Interviewer: The target is a BolA family transcriptional regulator from Pseudomonadota: MTEQELINLLRASFPDAEISVSLDGSHVEITVVTPEFEGLRPVARQQRVYAPLAALIADGTLHAVNITAQTP

The starting nanobody, numbered sequentially, is: QVQLQESGGGLVQPGGSLRLSCAASGFTENIIAMYWVRQAPEKGLEWVSTISIADGVTYYKESVKGRFTVSRDNAKNTLYLQMNSLKPEDAAQYYCATAEVTSSGEIKKYRGQGTQVTVSS

Predicted structure:
């Protein structure tokens, strides 16, 4: 799994977001910036980002995930 | 403590159907997914299907897509796997599992004891 492949997966889930990914082995740091997060509490924003990653977490591709979720 | 108990396994002929159930308790608010993995003799664990807790979206391994359906009854904390058109390669011990992400970003997984699915002609 490359950083670009992970960006593409996230972009399918967040078509209008700014997305950046830093992948180091099985550890990923993700930043998502989108107006979709307006009105969402921080926990809800994180859960929204975990949703497209659920299969990668379940199949063992990702062992650690850190998320920064912001509005523009 | 997260506890997971699978049931519904058995012996079926090729082309047959089974419905697996997983009763879950002890969930924390950090659980992000419930999923099925399977293990055939002398093989590693293979991911089968996932349901995301946040939005209920389902994911499938390509080889089971269109034949298996994962679903969840939120009121009873029960996960299901409907398996149709079963093939000999689907024979395995099936495990219900959950994943949580800790405050440090680490992924912690919990798995039940499993239920056996046998497909024979």
């Amino acid at each position: 799994m490359t950083e670009q492949e992970l960006i593409n997966l996230l972009r399918a889930s967040f078509p209008d977001a700014e997305i950046s990914v830093s992948l180091d082995g099985s550890h990923v740091e993700i930043t998502v910036v989108t107006p979709e997060f307006e009105g969402l509490r921080p926990v809800a924003r994180q859960q929204r980002v975990y949703a497209p990653l659920a299969a990668l977490i379940a199949d063992g591709t990702l062992h650690a995930v850190n998320i920064t979720a912001q509005t523009p | 403590q997260v506890q997971l108990q699978e049931s519904g396994g058995g012996l079926v002929q090729p082309g047959g159907s089974l419905r697996l159930s997983c009763a879950a308790s002890g969930f924390t608010e950090n659980i992000i997914a419930m999923y099925w993995v399977r293990q055939a003799p002398e093989k590693g664990l293979e991911w089968v299907s996932t349901i995301s807790i946040a939005d209920g979206v389902t994911y499938y391994k390509e080889s089971v897509k269109g034949r298996f359906t994962v679903s969840r009854d939120n009121a009873k904390n029960t996960l299901y796997l409907q398996m149709n058109s079963l093939k000999p390669e689907d024979a395995a011990q099936y495990y219900c599992a959950t994943a949580e992400v800790t405050s440090s970003g680490e992924i912690k997984k919990y798995r039940g004891q499993g239920t056996q699915v046998t497909v024979s002609s």

Designer: All structures and binding outcomes here are computed, not measured.

Interviewer: What about changing the nanobody's aspartate 55 to arginine, tyrosine 59 to threonine and glutamate 106 to arginine?

Designer: The tyrosine rests on target Ala55; the acids graze target Ala51 and His63. Predicted affinity decreases sharply against the starting design, our reference. No reliable pose emerges to explain why.

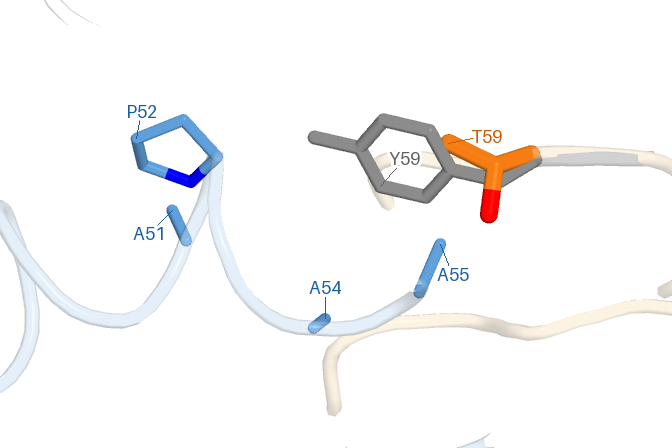
Tyrosine 59 (gray) to threonine (orange), overlaid on the reference pose near target Ala51, Pro52, Ala54 and Ala55 (blue). Only one of the repeated predictions is pictured each time, with dashes for its possible hydrogen bonds; only those that persist from model to model count as bonds in the text.

Interviewer: And threonine 50 to arginine, alanine 54 to phenylalanine and isoleucine 107 to leucine?

Designer: The first two meet target Ala54 and Gln47; the isoleucine contacts target Ile57, His63 and Ala64. Predicted affinity decreases greatly. Placement is uncertain, perhaps through crowding.

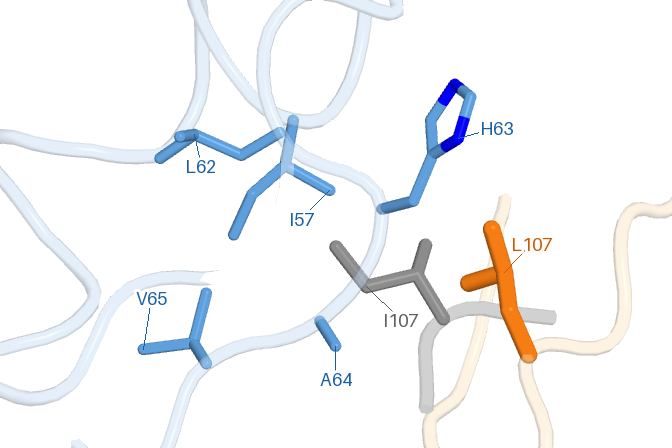
Isoleucine 107 to leucine, overlaid near target Ile57, His63 and Ala64.

Interviewer: Isoleucine 32 to tyrosine, tyrosine 35 to isoleucine and threonine 50 to glutamine?

Designer: The originals cover target Tyr50, Ala54, Ile57 and Ala58. Predicted affinity decreases, without a dependable pose. The replacements may fit this nonpolar helical surface poorly.

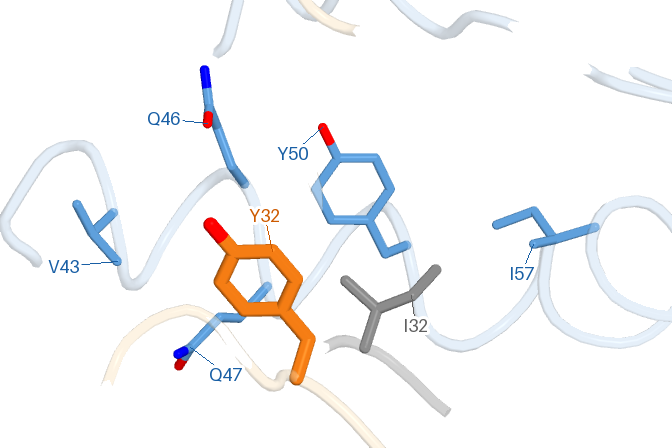
Isoleucine 32 to tyrosine, beside target Gln47, Tyr50 and Ile57.

Interviewer: How about alanine 33 to leucine, valine 101 to isoleucine and isoleucine 107 to phenylalanine?

Designer: The alanine grazes target Ala54, the valine meets target Tyr50, and the isoleucine lies against target Ile57, His63 and Ala64. Predicted affinity increases greatly, making this mutant the reference.

All three replacements touch target Tyr50. Binder Leu33, in CDR1, also covers target Ala54 and Ile57. Binder Phe107, in CDR3, adds target Leu62 and Val65 and keeps a backbone hydrogen bond to His63. Larger nonpolar side chains probably bury this patch more fully, though none earns individual credit.

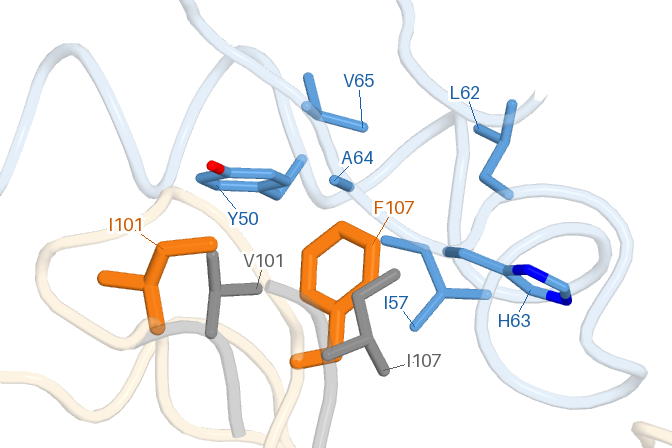
Isoleucine 107 to phenylalanine and valine 101 to isoleucine, with target Tyr50, Ile57, Leu62 and Val65.

Interviewer: Leucine 33 to tyrosine, isoleucine 101 to methionine and glycine 105 to alanine?

Designer: The first two touch target Tyr50; the glycine's backbone hydrogen-bonds to target Val65. Predicted affinity decreases steeply, with no credible pose. Tyrosine may be too bulky, or the loop may need glycine's flexibility.

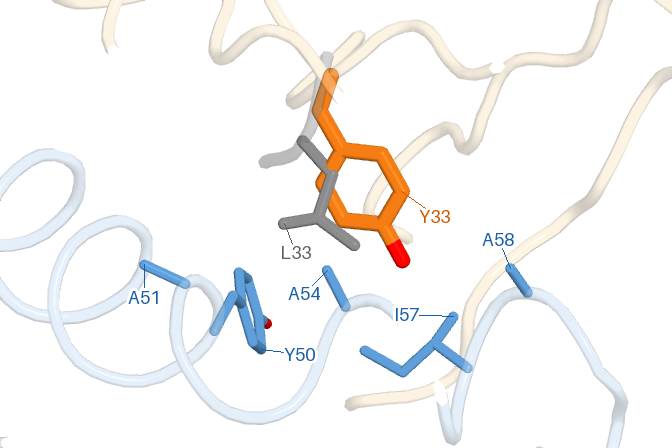
Leucine 33 to tyrosine, near target Tyr50, Ala54 and Ile57.

Interviewer: What of isoleucine 32 to valine, tyrosine 35 to glutamate and isoleucine 53 to leucine?

Designer: They contact target Tyr50, Ala58 and Gln47, respectively. There is a large decrease in predicted affinity. The leucine loses target Gln47, and the glutamate puts charge against nonpolar target Ala58, which is plausibly costly.

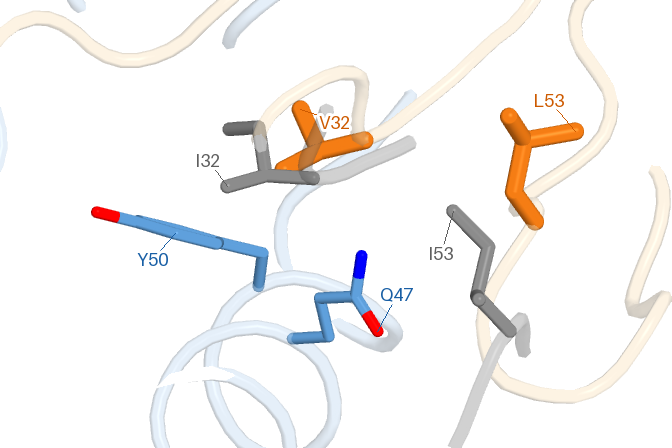
Isoleucine 32 to valine and isoleucine 53 to leucine, with target Gln47 and Tyr50.

Interviewer: Serine 104 to aspartate, glutamate 106 to tyrosine and lysine 109 to valine?

Designer: The first two skim target Asn66, His63 and Ala64; the lysine hydrogen-bonds to target Ile57's backbone. Predicted affinity decreases sharply. The tyrosine settles against target His63 and Ala64, but the others make no lasting contact. Losing the lysine's bond may matter.

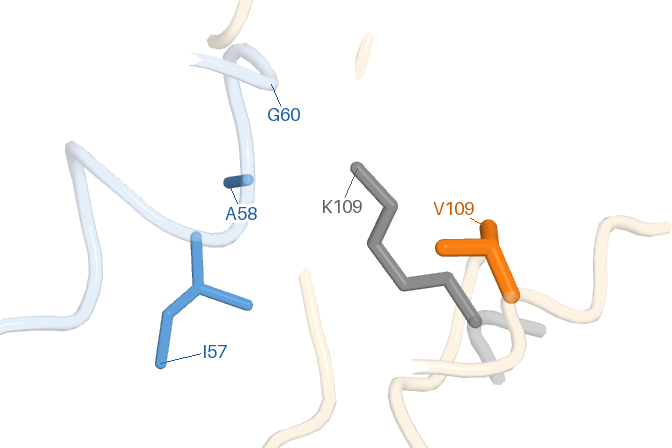
Lysine 109 to valine, near target Ile57, Ala58 and Gly60.

Interviewer: And serine 104 to glutamine, phenylalanine 107 to tyrosine and lysine 109 to methionine?

Designer: The serine brushes target Asn66; the others share target Ile57. Predicted affinity decreases greatly, leaving placement unresolved. Possibly the added hydroxyl resists burial, or the lysine's hydrogen bond is missed.

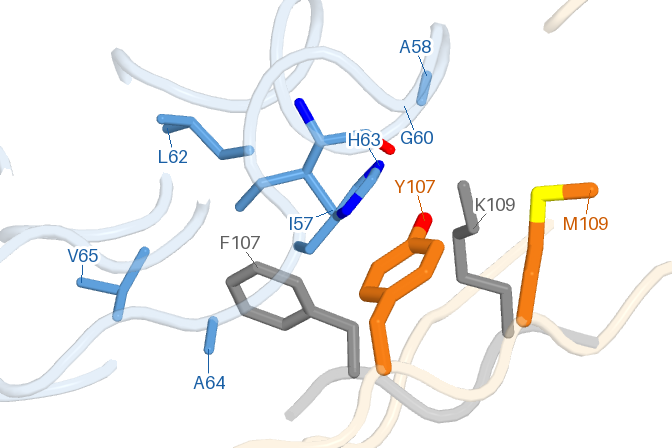
Phenylalanine 107 to tyrosine and lysine 109 to methionine, overlaid near target Ile57 and His63.

Interviewer: Serine 52 to arginine, aspartate 55 to alanine and glutamate 106 to leucine?

Designer: The serine and glutamate make only glancing contacts; the aspartate forms a salt bridge with target Arg48, near like-charged Glu36. Predicted affinity decreases markedly. No pose is trustworthy, but removing an acid and adding arginine could repel target Arg48.

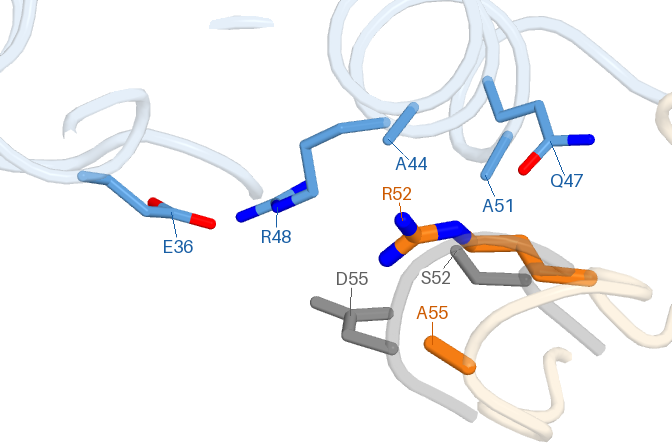
Serine 52 to arginine and aspartate 55 to alanine, with target Glu36 and Arg48.

Interviewer: What about leucine 33 to isoleucine, isoleucine 101 to valine and glutamate 106 to methionine?

Designer: The first two share target Tyr50; the glutamate skims target His63 and Ala64. Predicted affinity is essentially unchanged, so the reference stays. The new isoleucine keeps leucine's contacts, the valine loosens and the methionine packs closer, suggesting small or offsetting effects.

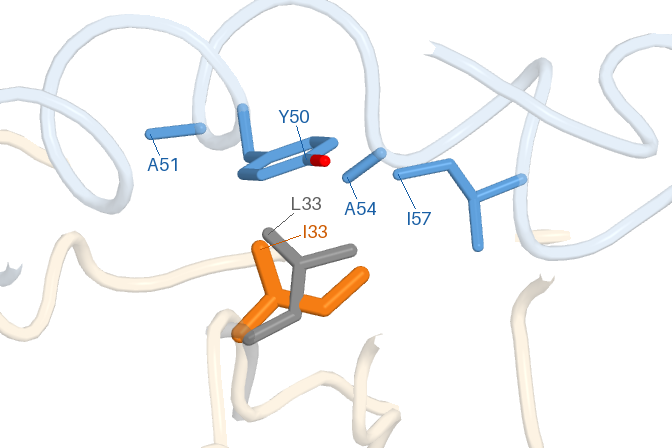
Leucine 33 to isoleucine, beside target Tyr50, Ala54 and Ile57.

Interviewer: Isoleucine 32 to leucine, tyrosine 35 to isoleucine and phenylalanine 107 to isoleucine?

Designer: Together they cover target Tyr50, Ile57, Ala58 and Leu62 through Val65. A large decrease in predicted affinity follows. No convincing pose forms; losing two rings may leave gaps.

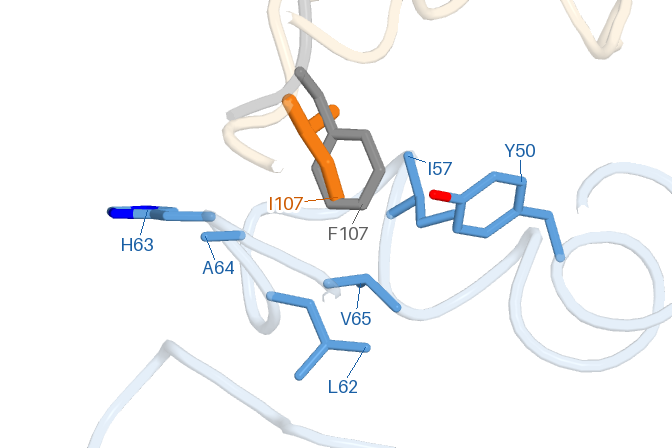
Phenylalanine 107 to isoleucine, near target Tyr50, Ile57 and His63.

Interviewer: And serine 52 to phenylalanine, tyrosine 59 to histidine and phenylalanine 107 to tryptophan?

Designer: The serine grazes target Arg48, the tyrosine hydrogen-bonds to target Ser13, and the phenylalanine occupies the patch around target Ile57. Predicted affinity decreases steeply. Placement is unclear; the enlarged side chains may not fit.

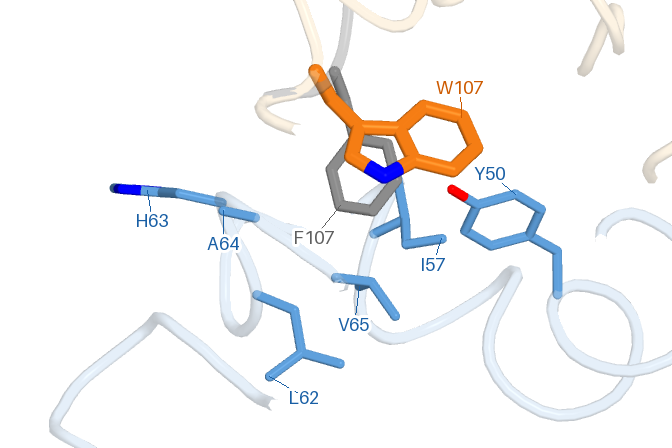
Phenylalanine 107 to tryptophan, near target Tyr50, Ile57 and Val65.

Interviewer: Leucine 33 to methionine, phenylalanine 107 to methionine and lysine 109 to tyrosine?

Designer: All three touch target Ile57. Predicted affinity decreases greatly. The pose shifts: binder Met33 moves to target Arg48, binder Met107 keeps only target Tyr50 and Ile57, and the new tyrosine disengages. Flexible methionines may anchor this patch poorly.

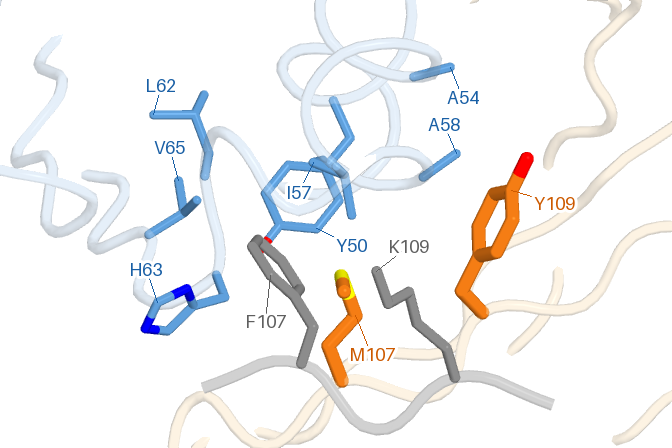
Phenylalanine 107 to methionine and lysine 109 to tyrosine, with target Tyr50 and Ile57.

Interviewer: How about isoleucine 31 to leucine, tyrosine 35 to lysine and phenylalanine 107 to tyrosine?

Designer: The isoleucine's backbone hydrogen-bonds to target Gln47; the rings cover target Ala58 and the Ile57 patch. Predicted affinity decreases sharply, without a reliable pose. Polar groups may suit these nonpolar surfaces badly.

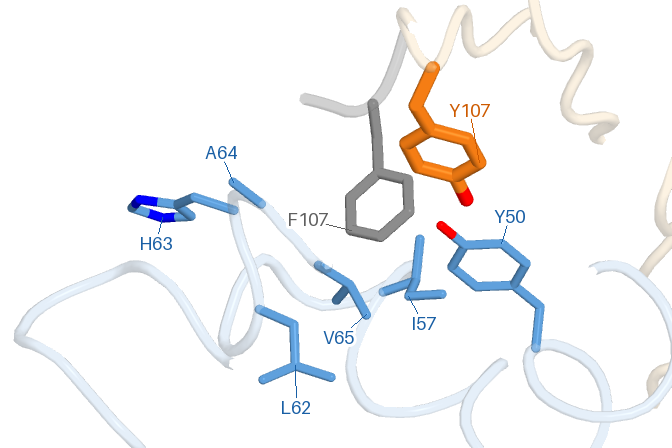
Phenylalanine 107 to tyrosine, overlaid near target Tyr50, Ile57 and Leu62.

Interviewer: Isoleucine 32 to valine, aspartate 55 to phenylalanine and tyrosine 59 to lysine?

Designer: Their partners include target Tyr50, Arg48 and Ser13, respectively. Here predicted affinity decreases. The phenylalanine lies against target Gln47 and Arg48, and the lysine against target Ala55, apparently not compensating for the lost salt bridge and hydrogen bond.

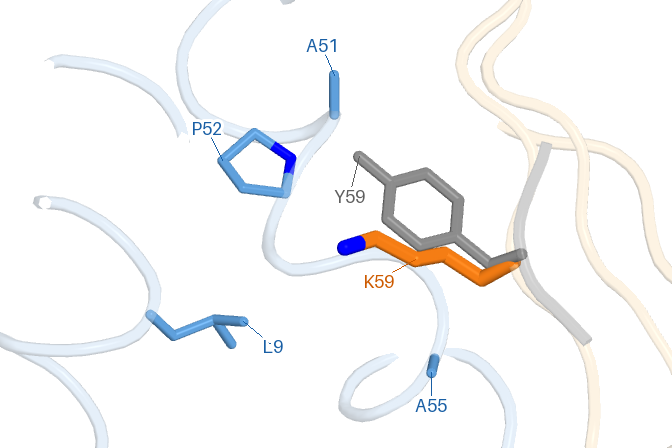
Tyrosine 59 to lysine, overlaid in the mutant's pose near target Ala51, Pro52 and Ala55.

Interviewer: And threonine 50 to valine, alanine 54 to tyrosine and tyrosine 59 to phenylalanine?

Designer: The threonine meets target Ala54, the alanine nestles against target Ala44, Gln47 and Arg48, and the tyrosine bonds to target Ser13. Predicted affinity decreases. Valine and phenylalanine gain target Ala55, but the hydrogen bond disappears and binder Leu33 leaves target Tyr50, perhaps outweighing that gain.

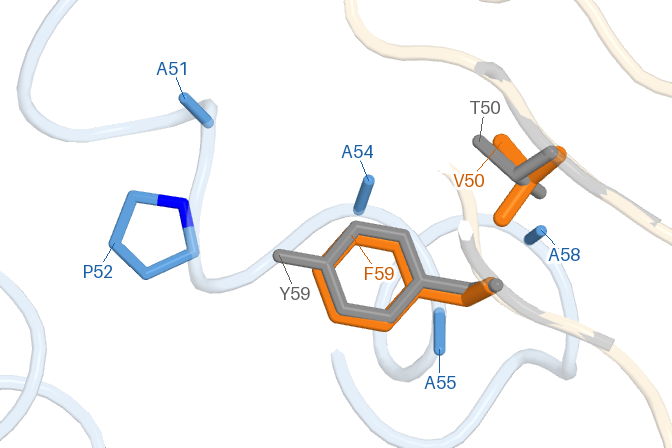
Tyrosine 59 to phenylalanine and threonine 50 to valine, overlaid in the mutant's pose near target Ala54 and Ala55.

Interviewer: Isoleucine 32 to valine, aspartate 55 to isoleucine and tyrosine 59 to tryptophan?

Designer: These engage target Tyr50, Arg48 and Ser13. The decrease in predicted affinity is large. The replacements still touch those partners, but packing seems a poor exchange for the salt bridge and hydrogen bond.

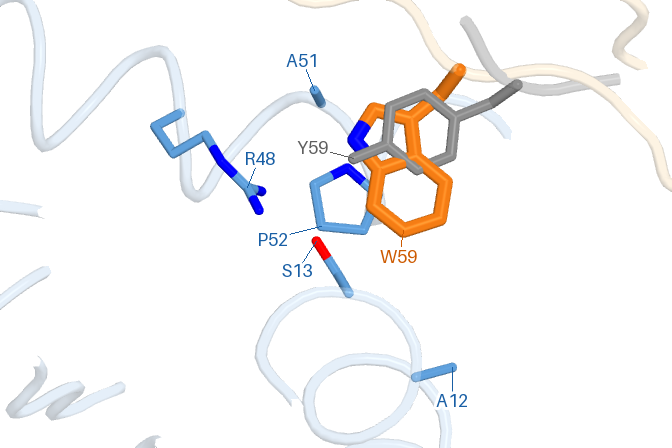
Tyrosine 59 to tryptophan, beside target Ser13, Ala51 and Pro52.

Interviewer: What of alanine 99 to valine, threonine 102 to glycine and glutamate 106 to tyrosine?

Designer: The first two lack steady contacts; the glutamate skims target His63 and Ala64. Predicted affinity increases, and this mutant becomes the reference.

The tyrosine rests on target His27 and Ala64, the valine grazes target Ile57, and the new glycine stays free. The backbones of binder Ser104 and Gly105 gain hydrogen bonds to target Asn66, although binder Phe107 loses target Tyr50 and Val65. CDR3 may sit better along the target's strand. The same tyrosine appears in an earlier unfavorable mutant, so it guarantees nothing alone.

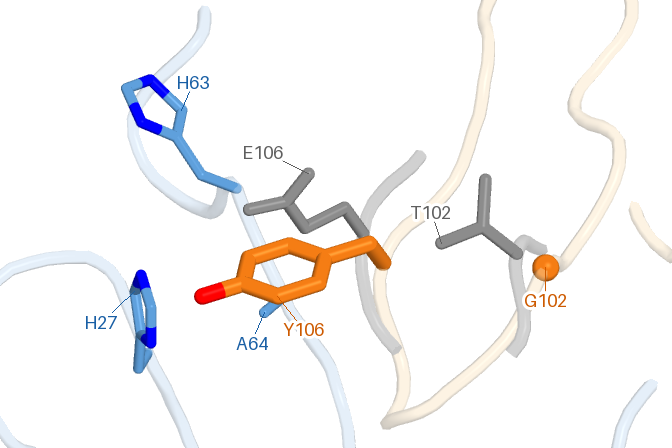
Glutamate 106 to tyrosine and threonine 102 to glycine, with target His27, His63 and Ala64.

Interviewer: Which design comes out best?

Designer: Carrying Leu33, Val99, Ile101, Gly102, Tyr106 and Phe107, this nanobody has far higher predicted affinity than the start: QVQLQESGGGLVQPGGSLRLSCAASGFTENIILMYWVRQAPEKGLEWVSTISIADGVTYYKESVKGRFTVSRDNAKNTLYLQMNSLKPEDAAQYYCATVEIGSSGYFKKYRGQGTQVTVSS

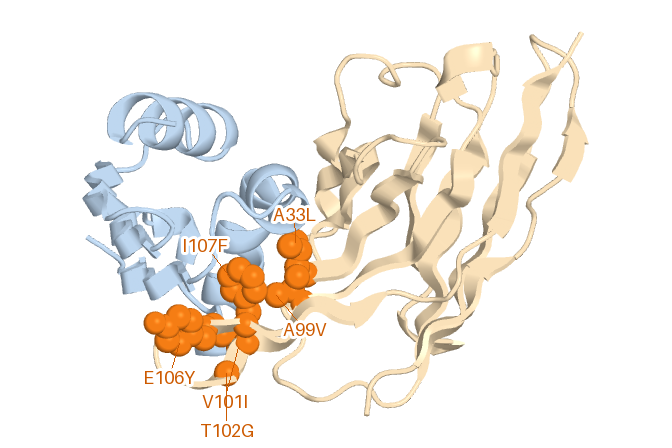
The final complex, with target pale blue, binder pale orange and substituted side chains as orange spheres.

Interviewer: What does this target want from a binder?

Designer: The predictions favor closely fitted nonpolar side chains around target Tyr50, Ala54 and Ile57: leucine or isoleucine at binder position 33, isoleucine or valine at 101, and phenylalanine at 107. Along the target's strands, they favor backbone hydrogen bonds from binder Gly105, with Tyr106 alongside.

They also favor keeping binder Tyr35 on target Ala58, and three polar links: binder Asp55 to target Arg48, binder Tyr59 to target Ser13, and binder Lys109 to target Ile57's backbone.

They disfavor trading those links for packing, placing charge at binder position 35, or replacing binder Phe107, even with another aromatic. Because substitutions come in groups, each positional preference remains an inference.